Interviewer: How does an antibody fit a mostly helical surface where an exposed tryptophan and leucines lie among charged side chains and loop backbone? That is the problem posed by an HTH tetR-type domain-containing protein from Dubosiella newyorkensis.

The target sequence, possibly a single domain, is: MTTQSELSREWITQALYELLKTKPFASITNKEITDKAGLSHITIYRLFDSKEEIILKDLKTRIRKSFLKEYHIADLFDFYQSNQELIDCLYQNHLSI

The starting antibody Fv is: VH: EVQLVESGGGLVQPGRSLKLSCLASGSISSINVMKWIRQAPGKGLEWVASISRSGKYIYYADTVKGRFTISRDNARNTLYLQMTSLRSEDTALYYCAALREDDDGRFSDFWGPGTVVTVSS VL: EIVLTQSPTTMAASPGEKVTLNCLASSSVSYITWYQQKSGASPKLWIYGTSNLASGVPNRFSGSGSGTSYSLAISSMEAEDVATYYCLHFNPASPSTFGAGTKLELK

This is the structural model for those sequences.
Amino acid sequence: MTTQSELSREWITQALYELLKTKPFASITNKEITDKAGLSHITIYRLFDSKEEIILKDLKTRIRKSFLKEYHIADLFDFYQSNQELIDCLYQNHLSI
Amino acid sequence: EVQLVESGGGLVQPGRSLKLSCLASGSISSINVMKWIRQAPGKGLEWVASISRSGKYIYYADTVKGRFTISRDNARNTLYLQMTSLRSEDTALYYCAALREDDDGRFSDFWGPGTVVTVSS
Amino acid sequence: EIVLTQSPTTMAASPGEKVTLNCLASSSVSYITWYQQKSGASPKLWIYGTSNLASGVPNRFSGSGSGTSYSLAISSMEAEDVATYYCLHFNPASPSTFGAGTKLELK
């Protein structure tokens, strides 16, 4: 979509992942995410329907990037290994695609 | 439009302390990120520190970590940099800078004219 | 830590020439920001998110790149473009890093 939205989406996503290193997903507020991301508090509502969507959209993007090349079984294995922290975070926080 | 004016620079001996201030012409409570950036004479820009709107999230360059403290007072529209254990390599023009994202997602960037810090024995 | 290497260190261009300034990151980054600094002045945000021109930036400027390789281009050099240009990897949730700058001069 727009380059501005992609930039803000990335900053929000990184802020959320950094917060997850120190506290559980349920305790993280949208205000905290935008404060850490250096964005207006309205921006998170403009770009995402929920906190969960931040993770799910990032996972979708990672999946799409992994399969832009020709499909090989080794690519599925590499995707899983390269994203194991995200996948573990989804299970630990009871999030599903 | 936000105007930023730094103050507190001066000539100091190594090992001493200085506190820089940056006064804004308007409310900084809507300014998402405030920063200190320095430029040694004839050299490039070096990021020093950043602070989030609430003051909760703070980052430092490795070269100043443990010696400098950034803070902001939104009620007084002022950003601070407390510098301790100053070294000759801290000699620079220190800029106060602000980044604001409006509700439409547009970024605005504001810089002061800088305040000179000279650390010399 | 991301290290940004700008090249060339200095460049001269005649009015009307195309100019390209390069920024190489030590590891992959998602976006690069560019600042312009004229002699004796404070820096100004010039390009953010790799390719978005800041307010007031002439359309002759463009930004591009991905991964580790990014560039700022001027389609037709003008005298007012004389400045030092810095690339920056900026994410408010992490430390920032400036490149050393490219000084653009009028030939």
């Amino acid at each position: 979509m727009t380059t501005q939205s992609e930039l803000s989406r990335e900053w929000i996503t990184q802020a959320l992942y950094e917060l997850l290193k120190t506290k559980p997903f349920a305790s993280i507020t949208n205000k905290e995410i935008t404060d850490k991301a250096g964005l207006s508090h309205i921006t998170i509502y403009r770009l995402f329907d929920s906190k969960e969507e931040i993770i799910l959209k990032d996972l979708k993007t990672r999946i799409r990037k992994s399969f832009l090349k020709e499909y090989h079984i080794a690519d599925l294995f590499d995707f899983y290994q390269s994203n194991q922290e995200l996948i573990d975070c989804l299970y630990q926080n009871h999030l599903s695609i | 439009e936000v105007q930023l004016v730094e103050s507190g620079g001066g000539l100091v001996q190594p090992g001493r302390s200085l506190k820089l201030s940056c006064l804004a012409s308007g409310s900084i409570s809507s300014i998402n990120v405030m920063k200190w950036i320095r430029q040694a004479p004839g050299k490039g820009l070096e990021w020093v520190a950043s602070i989030s709107r609430s003051g909760k999230y703070i980052y430092y360059a490795d070269t100043v970590k443990g010696r400098f403290t950034i803070s902001r007072d939104n009620a007084r529209n002022t950003l601070y940099l407390q510098m301790t254990s100053l070294r000759s390599e801290d000699t620079a023009l220190y800029y106060c800078a602000a980044l604001r994202e409006d509700d439409d997602g547009r970024f605005s960037d504001f810089w002061g004219p800088g305040t000179v810090v000279t650390v010399s024995s | 830590e991301i290290v940004l290497t700008q090249s060339p260190t200095t460049m001269a261009a005649s009015p009307g020439e195309k100019v390209t300034l390069n920024c190489l990151a030590s590891s992959s980054v998602s976006y690069i920001t560019w600042y312009q600094q004229k002699s004796g002045a404070s820096p100004k945000l010039w390009i953010y998110g790799t390719s978005n021109l800041a307010s007031g930036v002439p359309n002759r400027f463009s930004g591009s790149g991905s991964g580790t390789s990014y560039s700022l281009a001027i389609s037709s050099m003008e005298a007012e473009d004389v400045a030092t240009y810095y690339c920056l990897h900026f994410n408010p949730a992490s430390p920032s890093t400036f490149g050393a700058g490219t000084k653009l001069e009028l030939k």

Designer: Every structure and binding effect here is a computed estimate, presumably reasonable but never measured. Numbering runs sequentially along each chain, not by an antibody scheme.

Interviewer: The starting design is our first incumbent, the best so far. Which way does binding move with heavy F107V and light N52Q?

Designer: Sharply downward, in the prediction. Heavy F107 in CDR-H3 lies against target W11 and L39, while light N52 in CDR-L2 only grazes target T3 and Q4. The variant has no reliable pose. Valine may be too short to cover that hydrophobic patch, though the two substitutions are not separated.

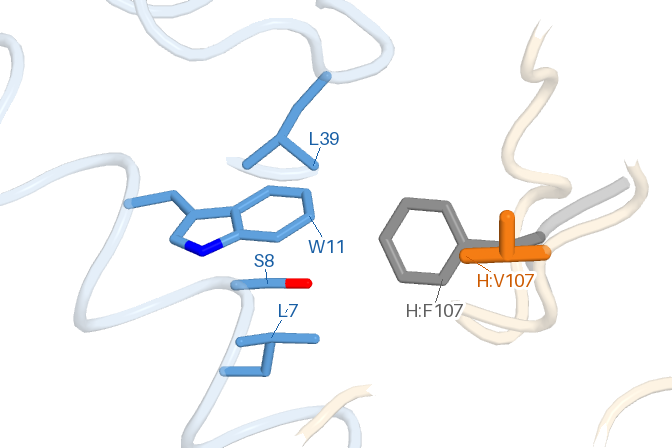
Heavy F107V overlaid on the earlier pose near target L7, W11 and L39, with the old side chain gray, the new one orange and target residues blue. The close-ups each come from a single predicted structure, whose polar contacts are dashed; a bond that most other predictions lack is treated as absent in the text.

Interviewer: Would heavy Y57F strengthen the grip?

Designer: No, the predicted grip is far weaker. This CDR-H2 tyrosine rests on target L19, D35 and K36. Phenylalanine keeps the ring and drops only the hydroxyl, yet no convincing pose emerges. The contacts do not explain so large a loss.

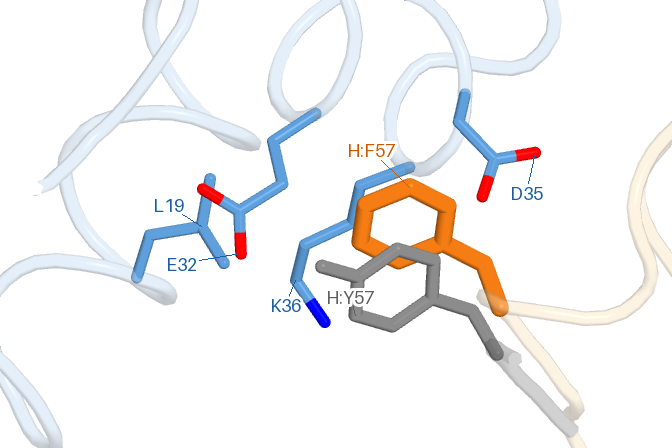
Heavy Y57F overlaid on the earlier pose near target L19, E32, D35 and K36.

Interviewer: Summarise the consequence of heavy N32D.

Designer: Greatly reduced predicted binding. Heavy N32 in CDR-H1 sits against target G38 and L39 and hydrogen-bonds to the L39 backbone. With aspartate, the complex is uncertain. It has a similar shape but adds charge and loses the amide donor, which may suit this loop poorly.

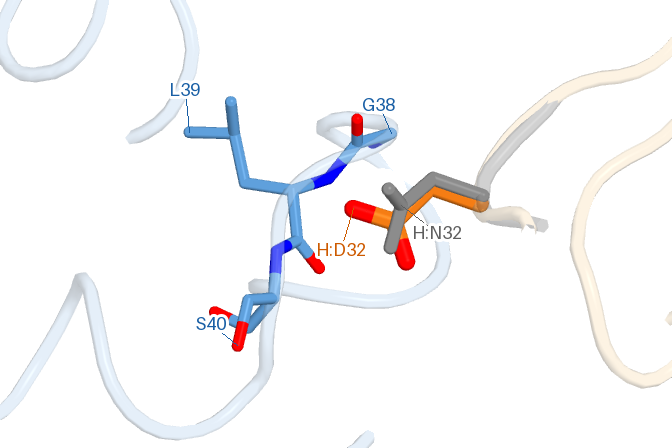
Heavy N32D overlaid on the earlier pose near target G38, L39 and S40.

Interviewer: Evaluate heavy N32S/S52R: better, worse or equivalent?

Designer: A far worse binder by prediction, with no dependable pose. Serine may not reach the backbone that heavy N32 contacts. Heavy S52 in CDR-H2 hydrogen-bonds to target D35, and although arginine complements that charge, it may be too long to fit. Either substitution could be responsible.

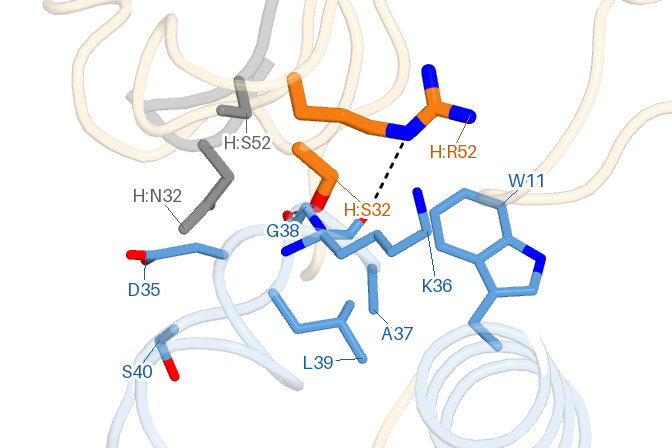
Heavy N32S/S52R with target W11 and the stretch from D35 to S40.

Interviewer: And the direction for heavy S52W alone?

Designer: Computed binding deteriorates steeply. A small hydroxyl touching target D35 gives way to a bulky indole, and the antibody cannot be placed with confidence. Together with the arginine variant, this suggests there is little room here.

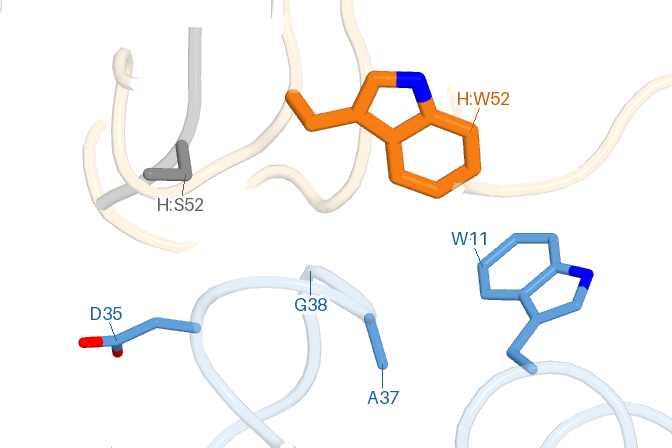
Heavy S52W with target W11, D35, A37 and G38.

Interviewer: Would light F90N tighten the hold?

Designer: No, it is predicted to loosen it greatly. Light F90 in CDR-L3 presses on target W11, whereas the asparagine variant finds no reliable pose. A small polar amide is presumably a poor partner for that broad ring.

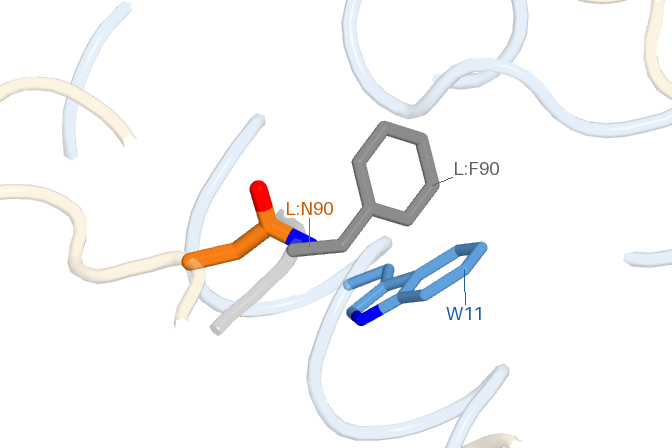
Light F90N overlaid on the earlier pose beside target W11.

Interviewer: What is the consequence of light S51G/F90W?

Designer: Enhanced predicted binding, making this the incumbent. Light W90 keeps the contact with target W11 and offers a larger aromatic surface, a plausible source of the gain. Light S51 in CDR-L2 has no lasting contact, and glycine only brushes target M1, but the pair shares the credit.

Elsewhere, the heavy G105 backbone gains a hydrogen bond to target Q4, and light A93 shifts from target A15 to E18. Heavy E101 loses its bond to target S8, and light P92 leaves target G38.

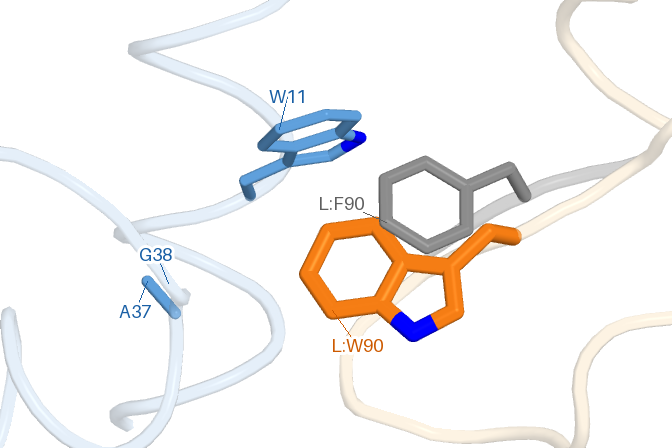
Light F90W with target W11, A37 and G38.

Interviewer: How does heavy S54N/Y57R compare with that incumbent?

Designer: It is modelled as far worse, without a trustworthy pose. Heavy S54 in CDR-H2 hydrogen-bonds to target D35 through both backbone and side chain. Heavy Y57 covers target L19, D35 and K36, and here also bonds to E32. Asparagine may upset the close fit around D35, or arginine may replace the ring poorly.

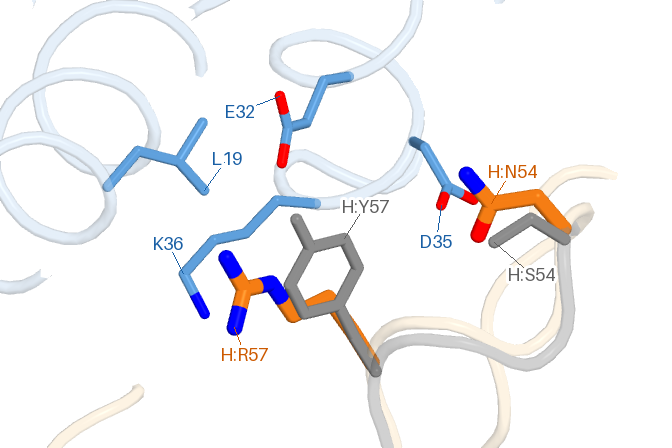
Heavy S54N/Y57R overlaid on the earlier pose near target L19, E32, D35 and K36.

Interviewer: Which direction does heavy L99F take binding?

Designer: Upward, by prediction, and it becomes the incumbent. This CDR-H3 leucine touches target W11 in the starting design but has no steady contact after the light-chain substitutions. Phenylalanine reaches W11 again. Heavy F107 also gains target L7, and heavy E101 recovers its bond to target S8. I infer that the larger ring fills out the hydrophobic cluster and helps seat the loop.

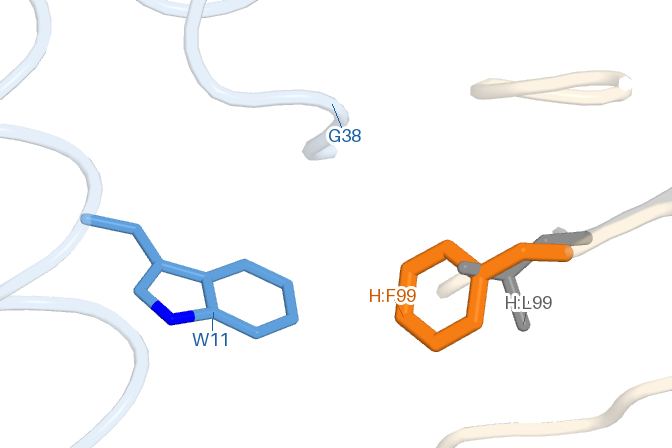
Heavy L99F with target W11 and G38.

Interviewer: Would heavy E101Y/G105K strengthen the grip?

Designer: No, the computed grip weakens. Heavy E101 in CDR-H3 hydrogen-bonds to target S8, T43 and the S40 backbone, lies against L39 and T43, and forms a salt bridge with R46. Tyrosine gives all that up and leans on target W11. Heavy F99 loses W11, perhaps crowded out, while light Y48 and P92 lose packing on target Q4 and A15, respectively.

Heavy 105 is marginal as either glycine or lysine, only skimming target Q4. I suspect the tyrosine, but it is not isolated.

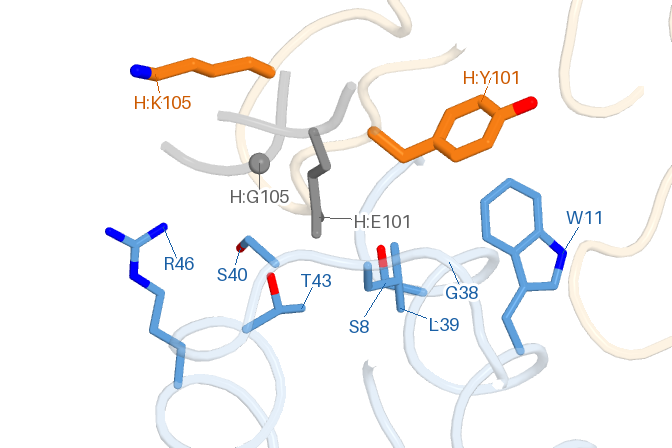
Heavy E101Y/G105K with target S8, W11, L39, S40, T43 and R46.

Interviewer: Summarise heavy R106K.

Designer: Essentially unaltered predicted binding, so the incumbent stays. Both side chains are positive, and both merely graze target Q4 from CDR-H3, so little is at stake.

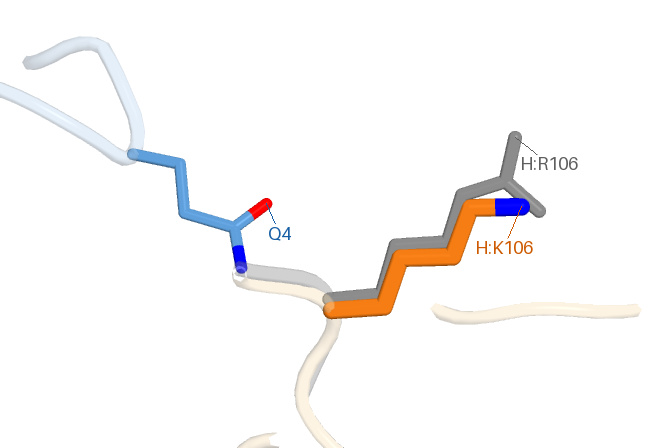
Heavy R106K beside target Q4.

Interviewer: Evaluate heavy F99L with light W90F.

Designer: A far worse binder in the prediction. Both positions revert to their starting residues. Light F90 still touches target W11, but heavy L99 does not hold it. Heavy E101 loses target S8, heavy F107 loses L7, and light P92 loses A15. Light G51 is still present, so it appears unable to make up for the smaller side chains.

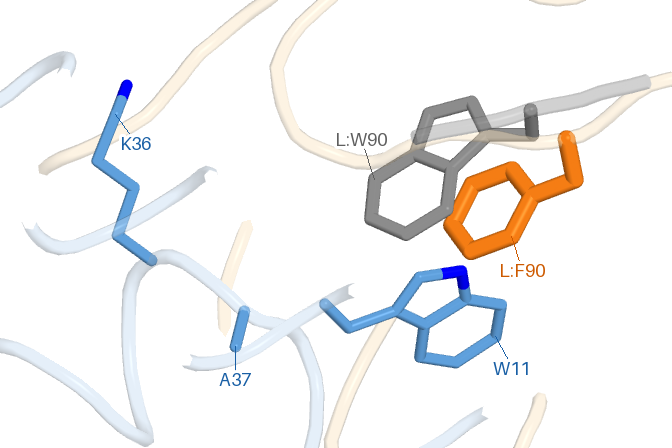
Light W90F with target W11, K36 and A37.

Interviewer: Which way does binding go with light N52S/P92M?

Designer: There is no clear predicted change, and neither is kept. At light 92 in CDR-L3, methionine covers target W11, Q14, A15 and A37 just as proline does, so another nonpolar side chain seems acceptable. Light 52 stays peripheral, with serine just brushing target T3.

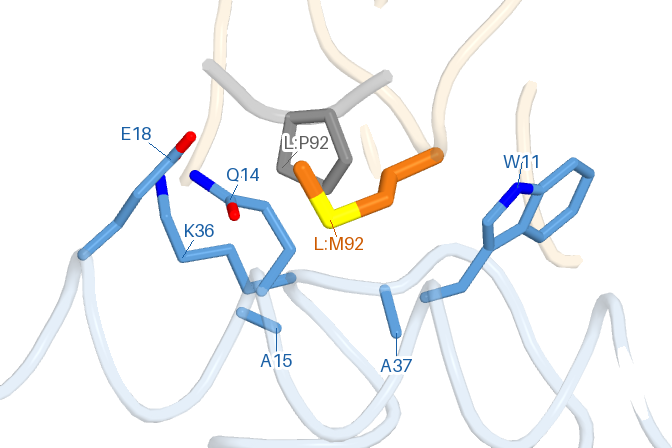
Light P92M, with the old binder overlaid on the new pose, near target W11, Q14, A15 and A37.

Interviewer: Would heavy Y57H with light S30V improve the hold?

Designer: No, the expected hold is much weaker, and the pose is unresolved. Histidine offers a smaller, more polar ring to target L19, D35 and K36. Valine cannot make the hydrogen bond from light S30, in CDR-L1, to target E10. Either could matter.

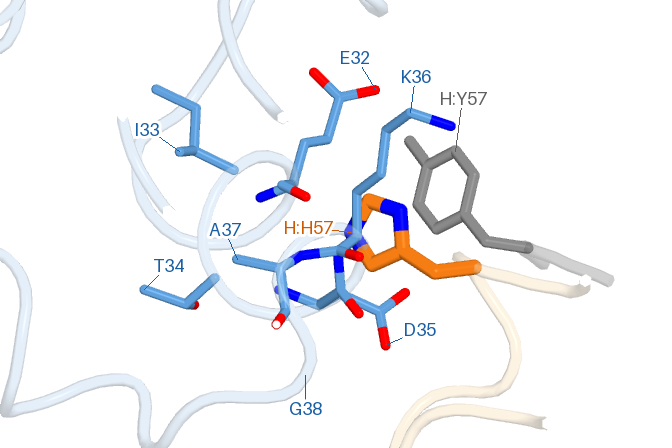
Heavy Y57H overlaid on the earlier pose near target E32, D35 and K36.

Interviewer: What follows from heavy Y57F/E101H?

Designer: Enhanced predicted binding, and a new incumbent. Heavy F57 keeps target L19, D35 and K36 and adds packing on E32. Heavy H101 gives up the R46 salt bridge and the hydrogen bonds to S8 and T43, but still rests on target L39 and T43 and bonds to the S40 backbone. The heavy D103 backbone picks up target R46, light P92 gains K36, and heavy V33 loses G38.

Histidine seems compact enough to stay where tyrosine does not. Since heavy Y57F alone fares badly in the starting design, its effect apparently depends on the other residues present, and neither substitution gets sole credit.

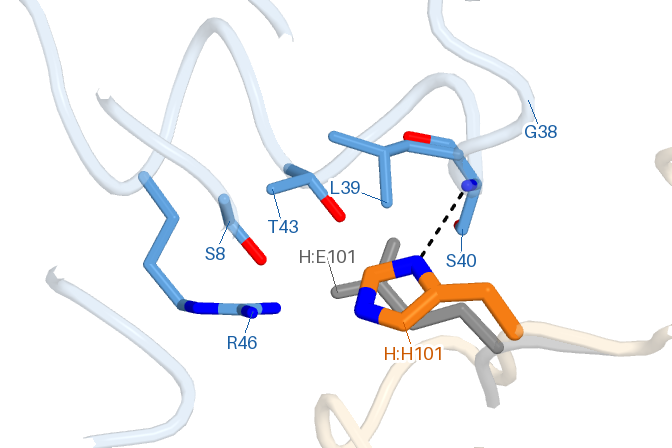
Heavy E101H with target S8, L39, S40, T43 and R46.

Interviewer: Is light Y31F/P92R better, worse or equivalent?

Designer: Far worse, as modelled, with no credible pose. Light Y31 in CDR-L1 lies against target L7, E10 and W11 and hydrogen-bonds to W11, a bond phenylalanine cannot make. Light P92 nestles among target W11, Q14, A15, K36 and A37. Unlike methionine, arginine would bring positive charge near that lysine. Both explanations are plausible.

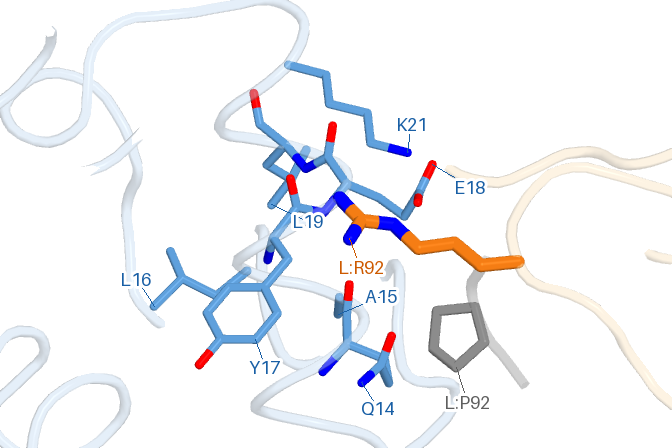
Light P92R overlaid on the earlier pose near target Q14, A15, E18 and L19.

Interviewer: And the direction for light S30R?

Designer: Predicted binding stays about level, so the incumbent stands. Serine's hydrogen bond to target E10 becomes a packing contact, with no salt bridge despite the opposite charges. Light A93 gains packing on target Q14. It looks like an even trade.

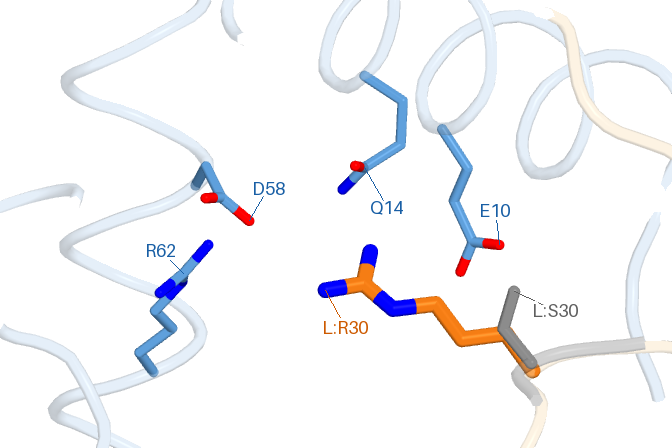
Light S30R with target E10, Q14, D58 and R62.

Interviewer: Which design is best overall?

Designer: The one carrying heavy Y57F/L99F/E101H and light S51G/F90W. It is predicted to bind far better than the start, with moderate confidence in the interface.

Its sequence is: VH: EVQLVESGGGLVQPGRSLKLSCLASGSISSINVMKWIRQAPGKGLEWVASISRSGKFIYYADTVKGRFTISRDNARNTLYLQMTSLRSEDTALYYCAAFRHDDDGRFSDFWGPGTVVTVSS VL: EIVLTQSPTTMAASPGEKVTLNCLASSSVSYITWYQQKSGASPKLWIYGTGNLASGVPNRFSGSGSGTSYSLAISSMEAEDVATYYCLHWNPASPSTFGAGTKLELK

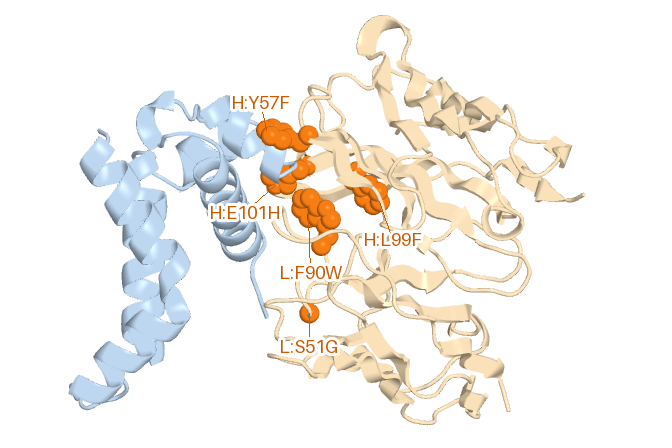
The final complex, with the target pale blue, the binder pale orange and side chains differing from the start as orange spheres.

Interviewer: What does this target want from a binder?

Designer: The predictions favor aromatic side chains around target W11: tryptophan at light 90, tyrosine at light 31, and phenylalanine at heavy 107 and 99. Heavy F99 helps when introduced, although its direct contact does not persist in the final model. Light 92 suits nonpolar proline or methionine.

Around target D35, they favor small hydrogen-bonding serines at heavy 52 and 54, beside tyrosine or phenylalanine at heavy 57, depending on context. Along target G38 to S40, they favor neutral asparagine at heavy 32 and a side chain at heavy 101 that reaches the backbone, as glutamate and histidine do. Heavy 106 and light 30 and 52 tolerate some change.

They disfavor shrinking the aromatic residues around W11, adding bulk at heavy 52, and placing an acid at heavy 32. Arginine at heavy 57 or light 92 and tyrosine at heavy 101 are also suspect, though each appears only alongside another substitution.